The target is a cupin type-2 domain-containing protein from unclassified Candidatus Tectomicrobia.

Target sequence: MSGEGRPEGGRALAVNLGEMVRFVPGGISSRTVFKDERGQAILFCLAPGEDLLEHTAAHPAAVHILEGSGTFEMEGEVHPAAPGALFHLPARLPHAVRAEPGGKGLVFLLTMFFLPK

Starting nanobody, numbered sequentially like the target: QVQLVESGGGLVQAGGSLRLSCAASRRLSDFDVVAWFRQAPGKEREFVAKIRIKTGKTTYGDSVKGRFTISRDKGKNTVYLQMDSLKPEDTAVYYCAAFILDTSDRSYEVLYYWGQGTQVTVSS

Predicted structure:
């Protein structure tokens, strides 16, 4: 994907997220779907058994599970991550995401809302 | 800039051993995961092994499990792949990769850094 830039200046976009799914075997891919001064949307694809260990983000986000299965951990609880699930993360809330081992992996869209400067 | 430099590849007879090194230009603790991949001619890139730097937890591809060992030396900013009981089907270019989940400010993305690759050839 060399040379492909992010949309700037608020261009309109129509895309099928399912067609953007791409797994790195034994790894994780992240692809920016759009980004502007108000927020961004990023498509994550976790291969089976992969995880994003507990971390925080500086801005609030919504996580929509699109495909596959796994778990989403926040506030000391483990939630099923399956298609249709939505998780809202206030800024700086610790969370972790895990794709189920042996399955088809986990695909989710993370939409981040930038806090005012 | 992040640079990963592989070394230790070469020609070896079946049943032999090699140790690959992946030297990083930054502290290993700056990375979440360091991994080895390989690509044989005409085949897709295959996951070989990974190590989560913080915990030391290792994961192996099925074709190498029990024969290969990944390890880290944080003091030398280096990750190793010990390859024992080598087979001709292990012949490939081996790539070191490092992954960071960048969550700084408005960033939220997995960043990959790749080495140039080192050739391993296992003769029958």
């Amino acid at each position: 994907m060399s040379g492909e830039g992010r949309p700037e200046g608020g261009r309109a976009l129509a895309v099928n997220l399912g067609e953007m799914v791409r797994f790195v075997p034994g790894g994780i891919s992240s692809r920016t779907v759009f980004k502007d001064e108000r927020g961004q949307a990023i498509l994550f694809c976790l291969a089976p058994g992969e995880d994003l260990l507990e971390h925080t983000a500086a801005h609030p986000a919504a996580v929509h599970i699109l495909e596959g299965s796994g778990t989403f951990e926040m506030e000391g609880e483990v939630h099923p991550a399956a298609p249709g699930a939505l998780f809202h993360l206030p800024a700086r809330l610790p969370h972790a995401v895990r794709a189920e081992p042996g399955g088809k992996g986990l695909v989710f869209l993370l939409t981040m809302f930038f806090l005012p400067k | 800039q992040v640079q990963l430099v592989e070394s230790g590849g070469g020609l070896v007879q079946a049943g032999g051993s090699l140790r690959l090194s992946c030297a990083a230009s930054r502290r290993l603790s700056d990375f979440d995961v360091v991994a080895w991949f390989r690509q044989a001619p005409g085949k897709e890139r295959e996951f070989v092994a990974k190590i989560r730097i913080k915990t030391g937890k290792t994961t192996y591809g099925d074709s190498v499990k029990g024969r290969f060992t990944i390890s880290r030396d944080k003091g030398k900013n280096t990750v190793y792949l010990q390859m024992d009981s080598l087979k001709p089907e292990d012949t490939a270019v081996y790539y070191c990769a490092a992954f960071i989940l960048d969550t700084s400010d408005r960033s939220y993305e997995v960043l990959y850094y790749w080495g140039q690759g080192t050739q391993v050839t296992v003769s029958s």

All structures and outcomes here are unverified predictions from a structural model.

If the binder is given Arg52 to Pro in CDR2 and Tyr108 to Glu in CDR3, it will likely bind worse than the starting design, which remains the reference. Pro52 gives up a salt bridge to target Asp51 and packing on Leu53. Glu108 still lies against target Phe44, Leu110 and Met112, but loses the tyrosine's hydrogen bonds to His55 and His95. A carboxylate probably suits this largely hydrophobic pocket poorly, though either mutation could be responsible.

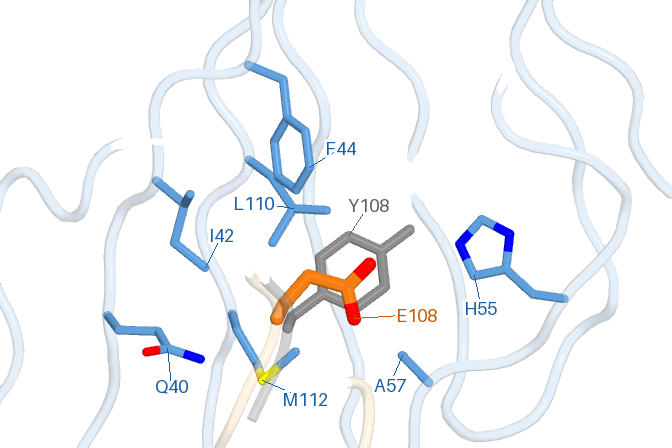
Tyr108 to Glu near target Phe44, His55, Leu110 and Met112, with the old side chain gray, the new one orange and target residues blue. The close-ups each come from a single predicted structure, whose polar contacts are dashed; the description keeps to bonds found in a majority of the models.

Predicted affinity following Leu101 to Ser, Tyr108 to Trp and Val110 to Ile, all in CDR3, turns out far lower. No reliable complex emerges, so the new contacts are unknown. Serine may be too small and polar to replace leucine against target Leu52 and His55, while the other mutations add bulk at the pocket and beside target Ile28 and Ser30.

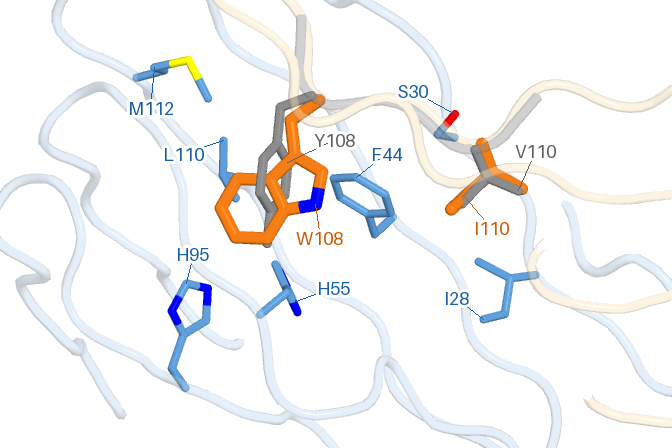
Tyr108 to Trp and Val110 to Ile, with target Ile28, Ser30, Phe44 and His55.

The Lys50 to Tyr variant, altered in CDR2, is predicted to perform worse than the reference. The tyrosine rests on target Gly26 and Glu50 and hydrogen-bonds to the latter, but cannot form the lysine's salt bridge. This acidic site appears to prefer a positive charge to a neutral donor.

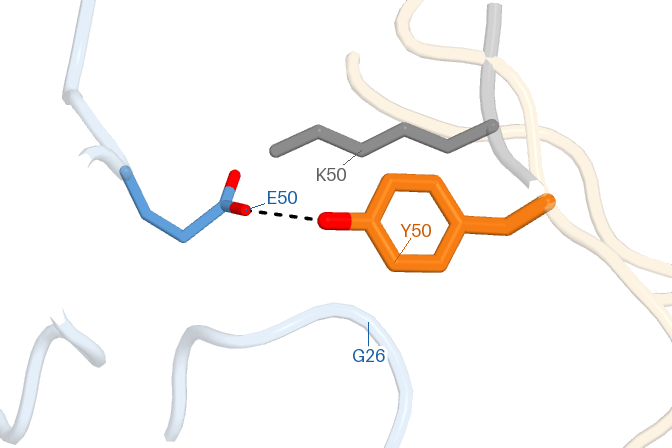
Lys50 to Tyr beside target Gly26 and Glu50.

Modelled affinity after Leu101 to Arg, Tyr108 to Phe and Tyr112 to Thr is sharply reduced, and the binder's placement becomes uncertain. Arginine brings charge to a nonpolar contact, phenylalanine lacks the hydroxyl for bonding to the target's histidines, and threonine is probably too short to replace Tyr112 against target Val24 and Ile28. Their separate costs are unknown.

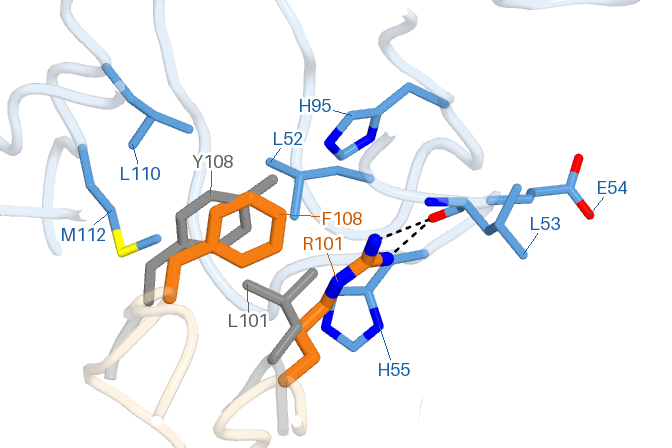
Tyr108 to Phe and Leu101 to Arg, with target Leu52, His55, His95 and Leu110.

With Leu101 to Gln and Tyr108 to Lys, the binder will likely bind far worse. Again there is no trustworthy pose. Both mutations put flexible, polar side chains where a leucine and an aromatic ring cover hydrophobic target surface, which plausibly weakens the core of the interface.

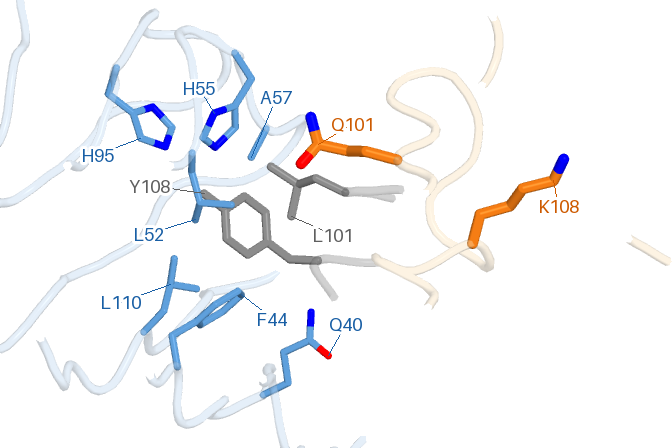
Tyr108 to Lys and Leu101 to Gln, laid onto the reference pose near target Phe44, Leu52 and His55.

Computed affinity following Arg52 to Ile, Ser107 to Glu and Tyr108 to His turns out much lower, with no dependable binding mode. Isoleucine cannot pair with target Asp51, and histidine may fall short of spanning the pocket as tyrosine does. Ser107 only grazes target Gln40, so its replacement is hard to judge.

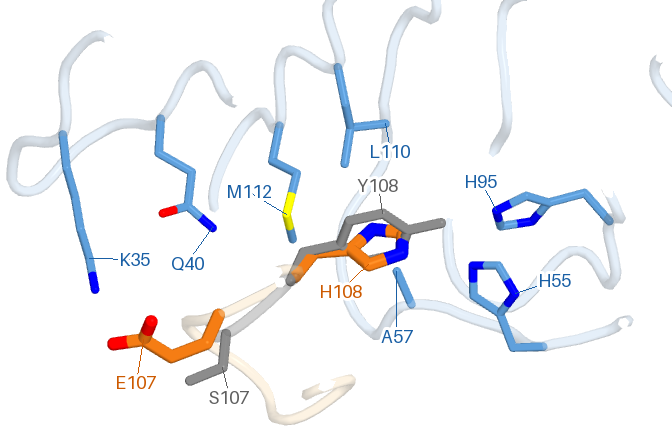
Tyr108 to His and Ser107 to Glu, with target Lys35, Gln40, His55 and His95.

The Lys54 to Arg variant is expected to outperform the reference, and takes its place. This CDR2 lysine has no stable contact, whereas arginine lies on target Leu53 and hydrogen-bonds to the backbone of Glu54. The charge is unchanged, so the gain probably comes from the longer reach and flat guanidinium group.

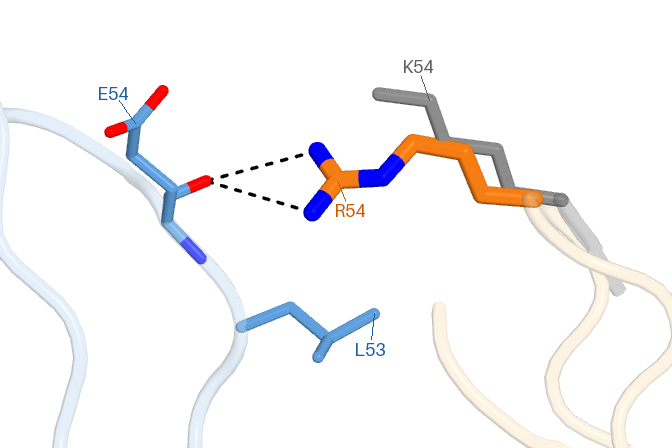
Lys54 to Arg beside target Leu53 and Glu54.

Predicted affinity after Arg52 to Lys, Phe99 to Arg and Asp105 to Tyr is improved, and all three are carried forward. Lys52 preserves the arginine's contacts with target Asp51 and Leu53. Tyr105 bonds to target His59 through its backbone, replacing the aspartate's hydrogen bond. In CDR3, where Phe99 has no lasting contact, Arg99 packs against target Ile28 and adds a second salt bridge to Glu50. That is the most plausible source of the gain, although it is not isolated.

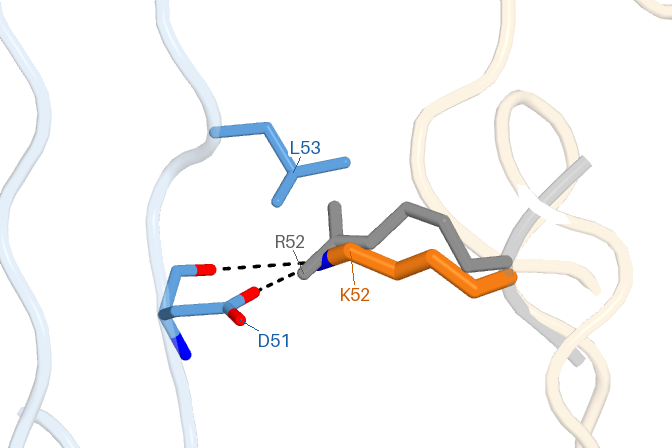
Arg52 to Lys beside target Asp51 and Leu53.

Given Lys50 to His, Arg54 to His and Arg99 to Tyr, the binder will likely bind much worse. His50 still hydrogen-bonds to target Gly26 and Glu50, and Tyr99 still touches Ile28, but both salt bridges are gone and His54 loses its hold on the target. Binder Lys52 picks up a salt bridge to Glu50 while losing its bond to the Asp51 backbone. One lysine apparently cannot make up for three lost charges.

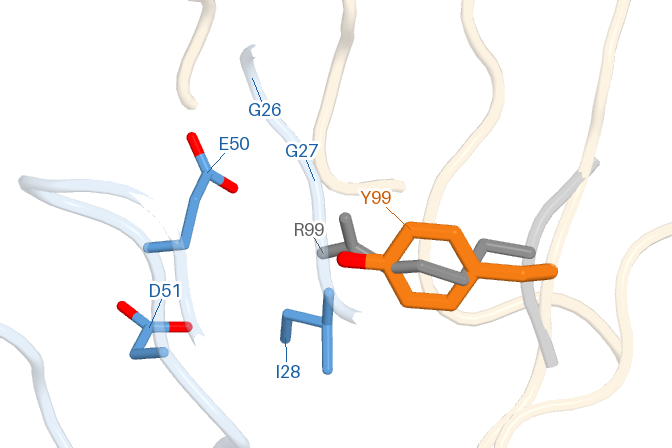
Arg99 to Tyr near target Gly26, Ile28, Glu50 and Asp51.

Modelled affinity following Tyr105 to Asn and Arg106 to Tyr turns out about the same, so the reference stands. Asn105 only brushes target Ala58 and His59, losing the backbone hydrogen bond. Tyr106 keeps the packing on target His59 and Phe114 and the backbone bond to Gln40, and adds another to Lys35. These changes may offset each other, or this part of CDR3 may simply be tolerant.

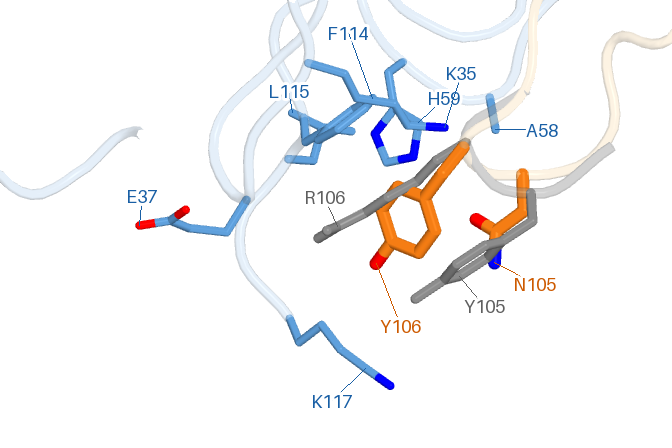
Arg106 to Tyr and Tyr105 to Asn, with target Lys35, Ala58, His59 and Phe114.

The variant with Val33 to Ala in CDR1 and Leu101 to Phe is predicted to perform better, and becomes the reference. Phe101 retains target Leu52 and His55 and also meets Phe44, suggesting that the ring fills this hydrophobic patch more fully. Binder Phe47, in the framework, now packs on target Pro25 and Gly26, and Tyr112 on Val24. Position 33 has no steady contact before or after, so any contribution from it would be indirect.

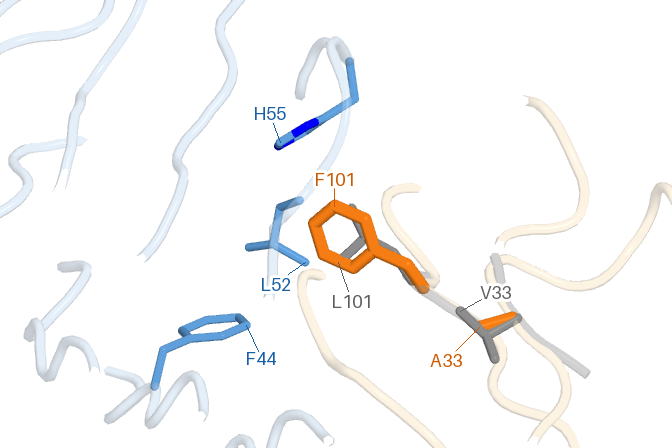
Leu101 to Phe and Val33 to Ala, with target Phe44, Leu52 and His55.

Expected affinity after Phe101 to Tyr and Glu109 to Phe is greatly reduced, and no convincing pose remains. The added hydroxyl may be hard to accommodate among target Phe44, Leu52 and His55. Alternatively, a bulky ring at 109, where glutamate only skims target Ser30 and Phe44, may disturb the loop.

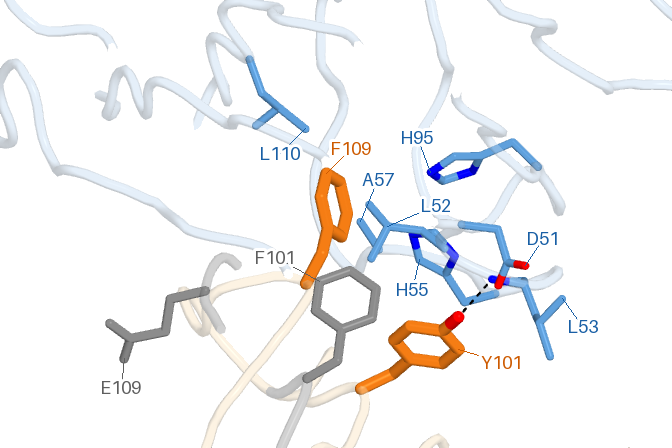
Phe101 to Tyr and Glu109 to Phe, with target Leu52, His55 and Leu110.

If the binder receives Arg99 to Phe, Phe101 to Leu and Arg106 to Tyr, it will likely bind far worse. Phe99 loses target Ile28 and the Glu50 salt bridge, while Leu101 touches the same three residues as the phenylalanine. Tyr106 keeps target Phe114 but leaves His59, and binder Thr103 loses its bond to the Thr56 backbone. Since Tyr106 is tolerated alongside Asn105, the loss of Arg99 is the stronger suspect.

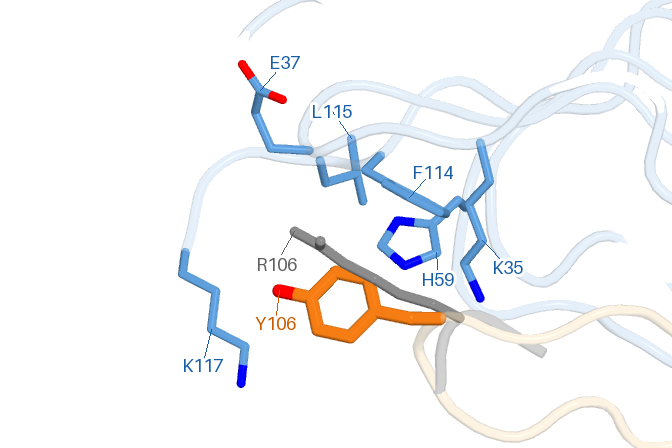
Arg106 to Tyr near target Lys35, His59, Phe114 and Lys117.

Predicted affinity following Tyr108 to Trp alone turns out far lower. The indole still packs on target Phe44, His55, Ala57, Leu110 and Met112, but the hydrogen bonds to His55 and His95 disappear, as does the one from binder Thr103 to Thr56. The pocket seems to need tyrosine's size and hydroxyl together, consistent with the poorer results of every other variant at 108.

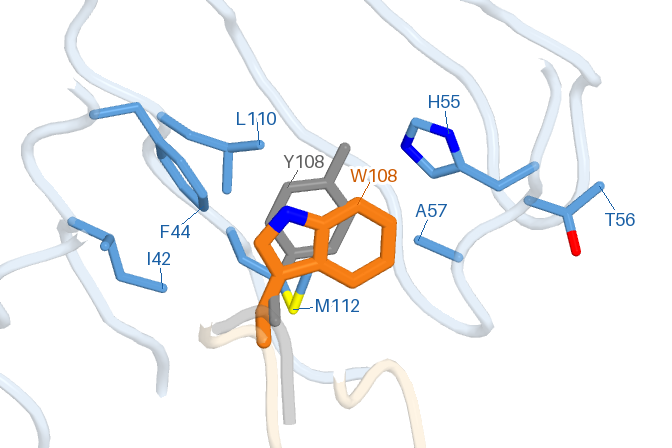
Tyr108 to Trp among target Ile42, Phe44, His55, Leu110 and Met112.

The variant with Arg54 to Pro and Val110 to Ala is predicted to fall far below the reference. Pro54 still touches target Leu53 but loses the bond to the Glu54 backbone, and may strain CDR2. Ala110 keeps both the packing on target Ile28 and the backbone bond to Ser30, though with less nonpolar surface. The contacts alone do not explain so large a drop.

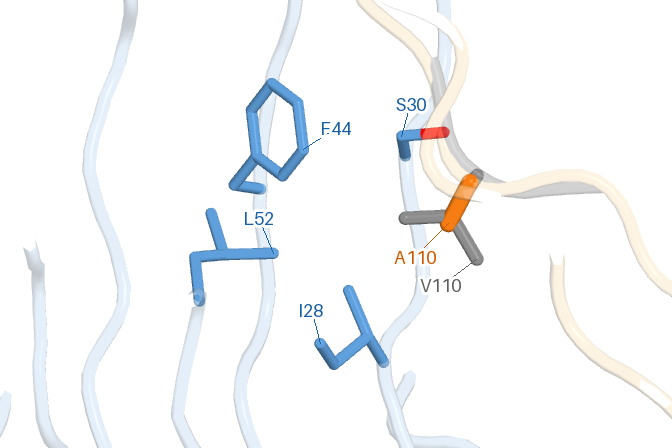
Val110 to Ala near target Ile28, Ser30, Phe44 and Leu52.

Computed affinity after Phe101 to Val and Val110 to Phe is sharply reduced, leaving the pose unresolved. Exchanging the two side chains preserves overall hydrophobicity, so shape is the likely problem. Valine may underfill the patch at target Phe44 and Leu52, and phenylalanine may crowd Ile28 and Ser30.

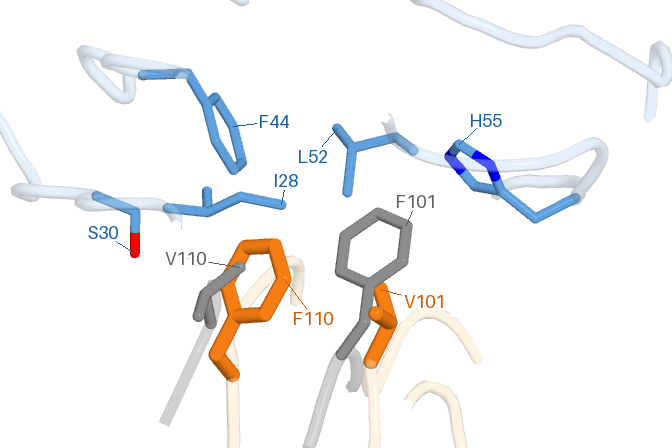
Val110 to Phe and Phe101 to Val, with target Ile28, Ser30, Phe44 and Leu52.

With Phe101 to Ile, Arg106 to Lys and Tyr112 to Asp, the binder will likely bind far worse. Ile101 retains only target Leu52, and Lys106 keeps Phe114 but loses His59. Asp112 gives up the packing on target Val24 and the bond to the Ile28 backbone, while binder Phe47 loses Pro25. Packing thins at several sites, so no single mutation can be blamed.

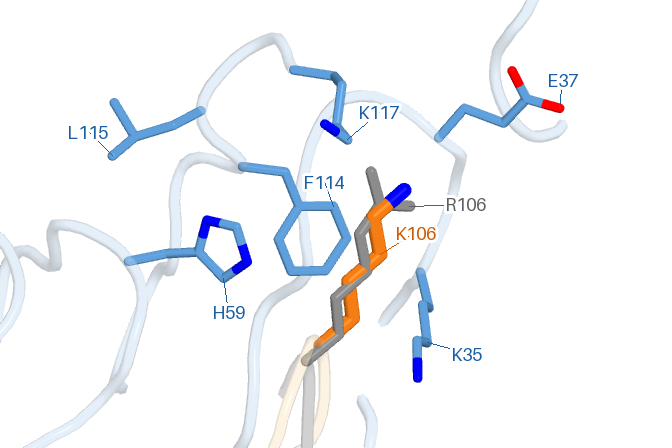
Arg106 to Lys near target Lys35, His59, Phe114 and Lys117.

The best design carries Val33 to Ala, Arg52 to Lys, Lys54 to Arg, Phe99 to Arg, Leu101 to Phe and Asp105 to Tyr. It has a confidently modelled interface and is predicted to bind far better than the starting nanobody.

Final sequence: QVQLVESGGGLVQAGGSLRLSCAASRRLSDFDAVAWFRQAPGKEREFVAKIKIRTGKTTYGDSVKGRFTISRDKGKNTVYLQMDSLKPEDTAVYYCAARIFDTSYRSYEVLYYWGQGTQVTVSS

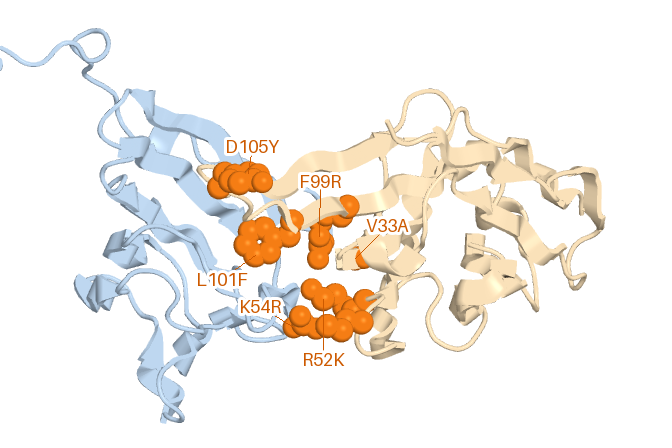
The final complex, with the target pale blue, the binder pale orange and side chains that differ from the start as orange spheres.

The predictions favor a closely fitted CDR3 flanked by positive charge. Binder Tyr108 fills the target pocket of Ile42, Phe44, Ala57, Leu110 and Met112 while hydrogen-bonding to His55 and His95. Position 101 suits phenylalanine, or perhaps less well leucine, against target Phe44, Leu52 and His55. Binder Val110 and Tyr112, with framework Phe37 and Phe47, cover the target stretch from Val24 to Ser30, and Thr103 bonds to the Thr56 backbone.

On the acidic side, the predictions favor binder Lys50 and Arg99 at target Glu50, lysine or arginine at 52 for target Asp51, and Arg54 for target Leu53 and the Glu54 backbone. Positions 105 and 106 look more flexible. They argue against removing those positive charges, replacing Tyr108, putting polar or beta-branched residues at 101, resizing Val110 or shortening Tyr112, although most of these warnings rest on combined mutations.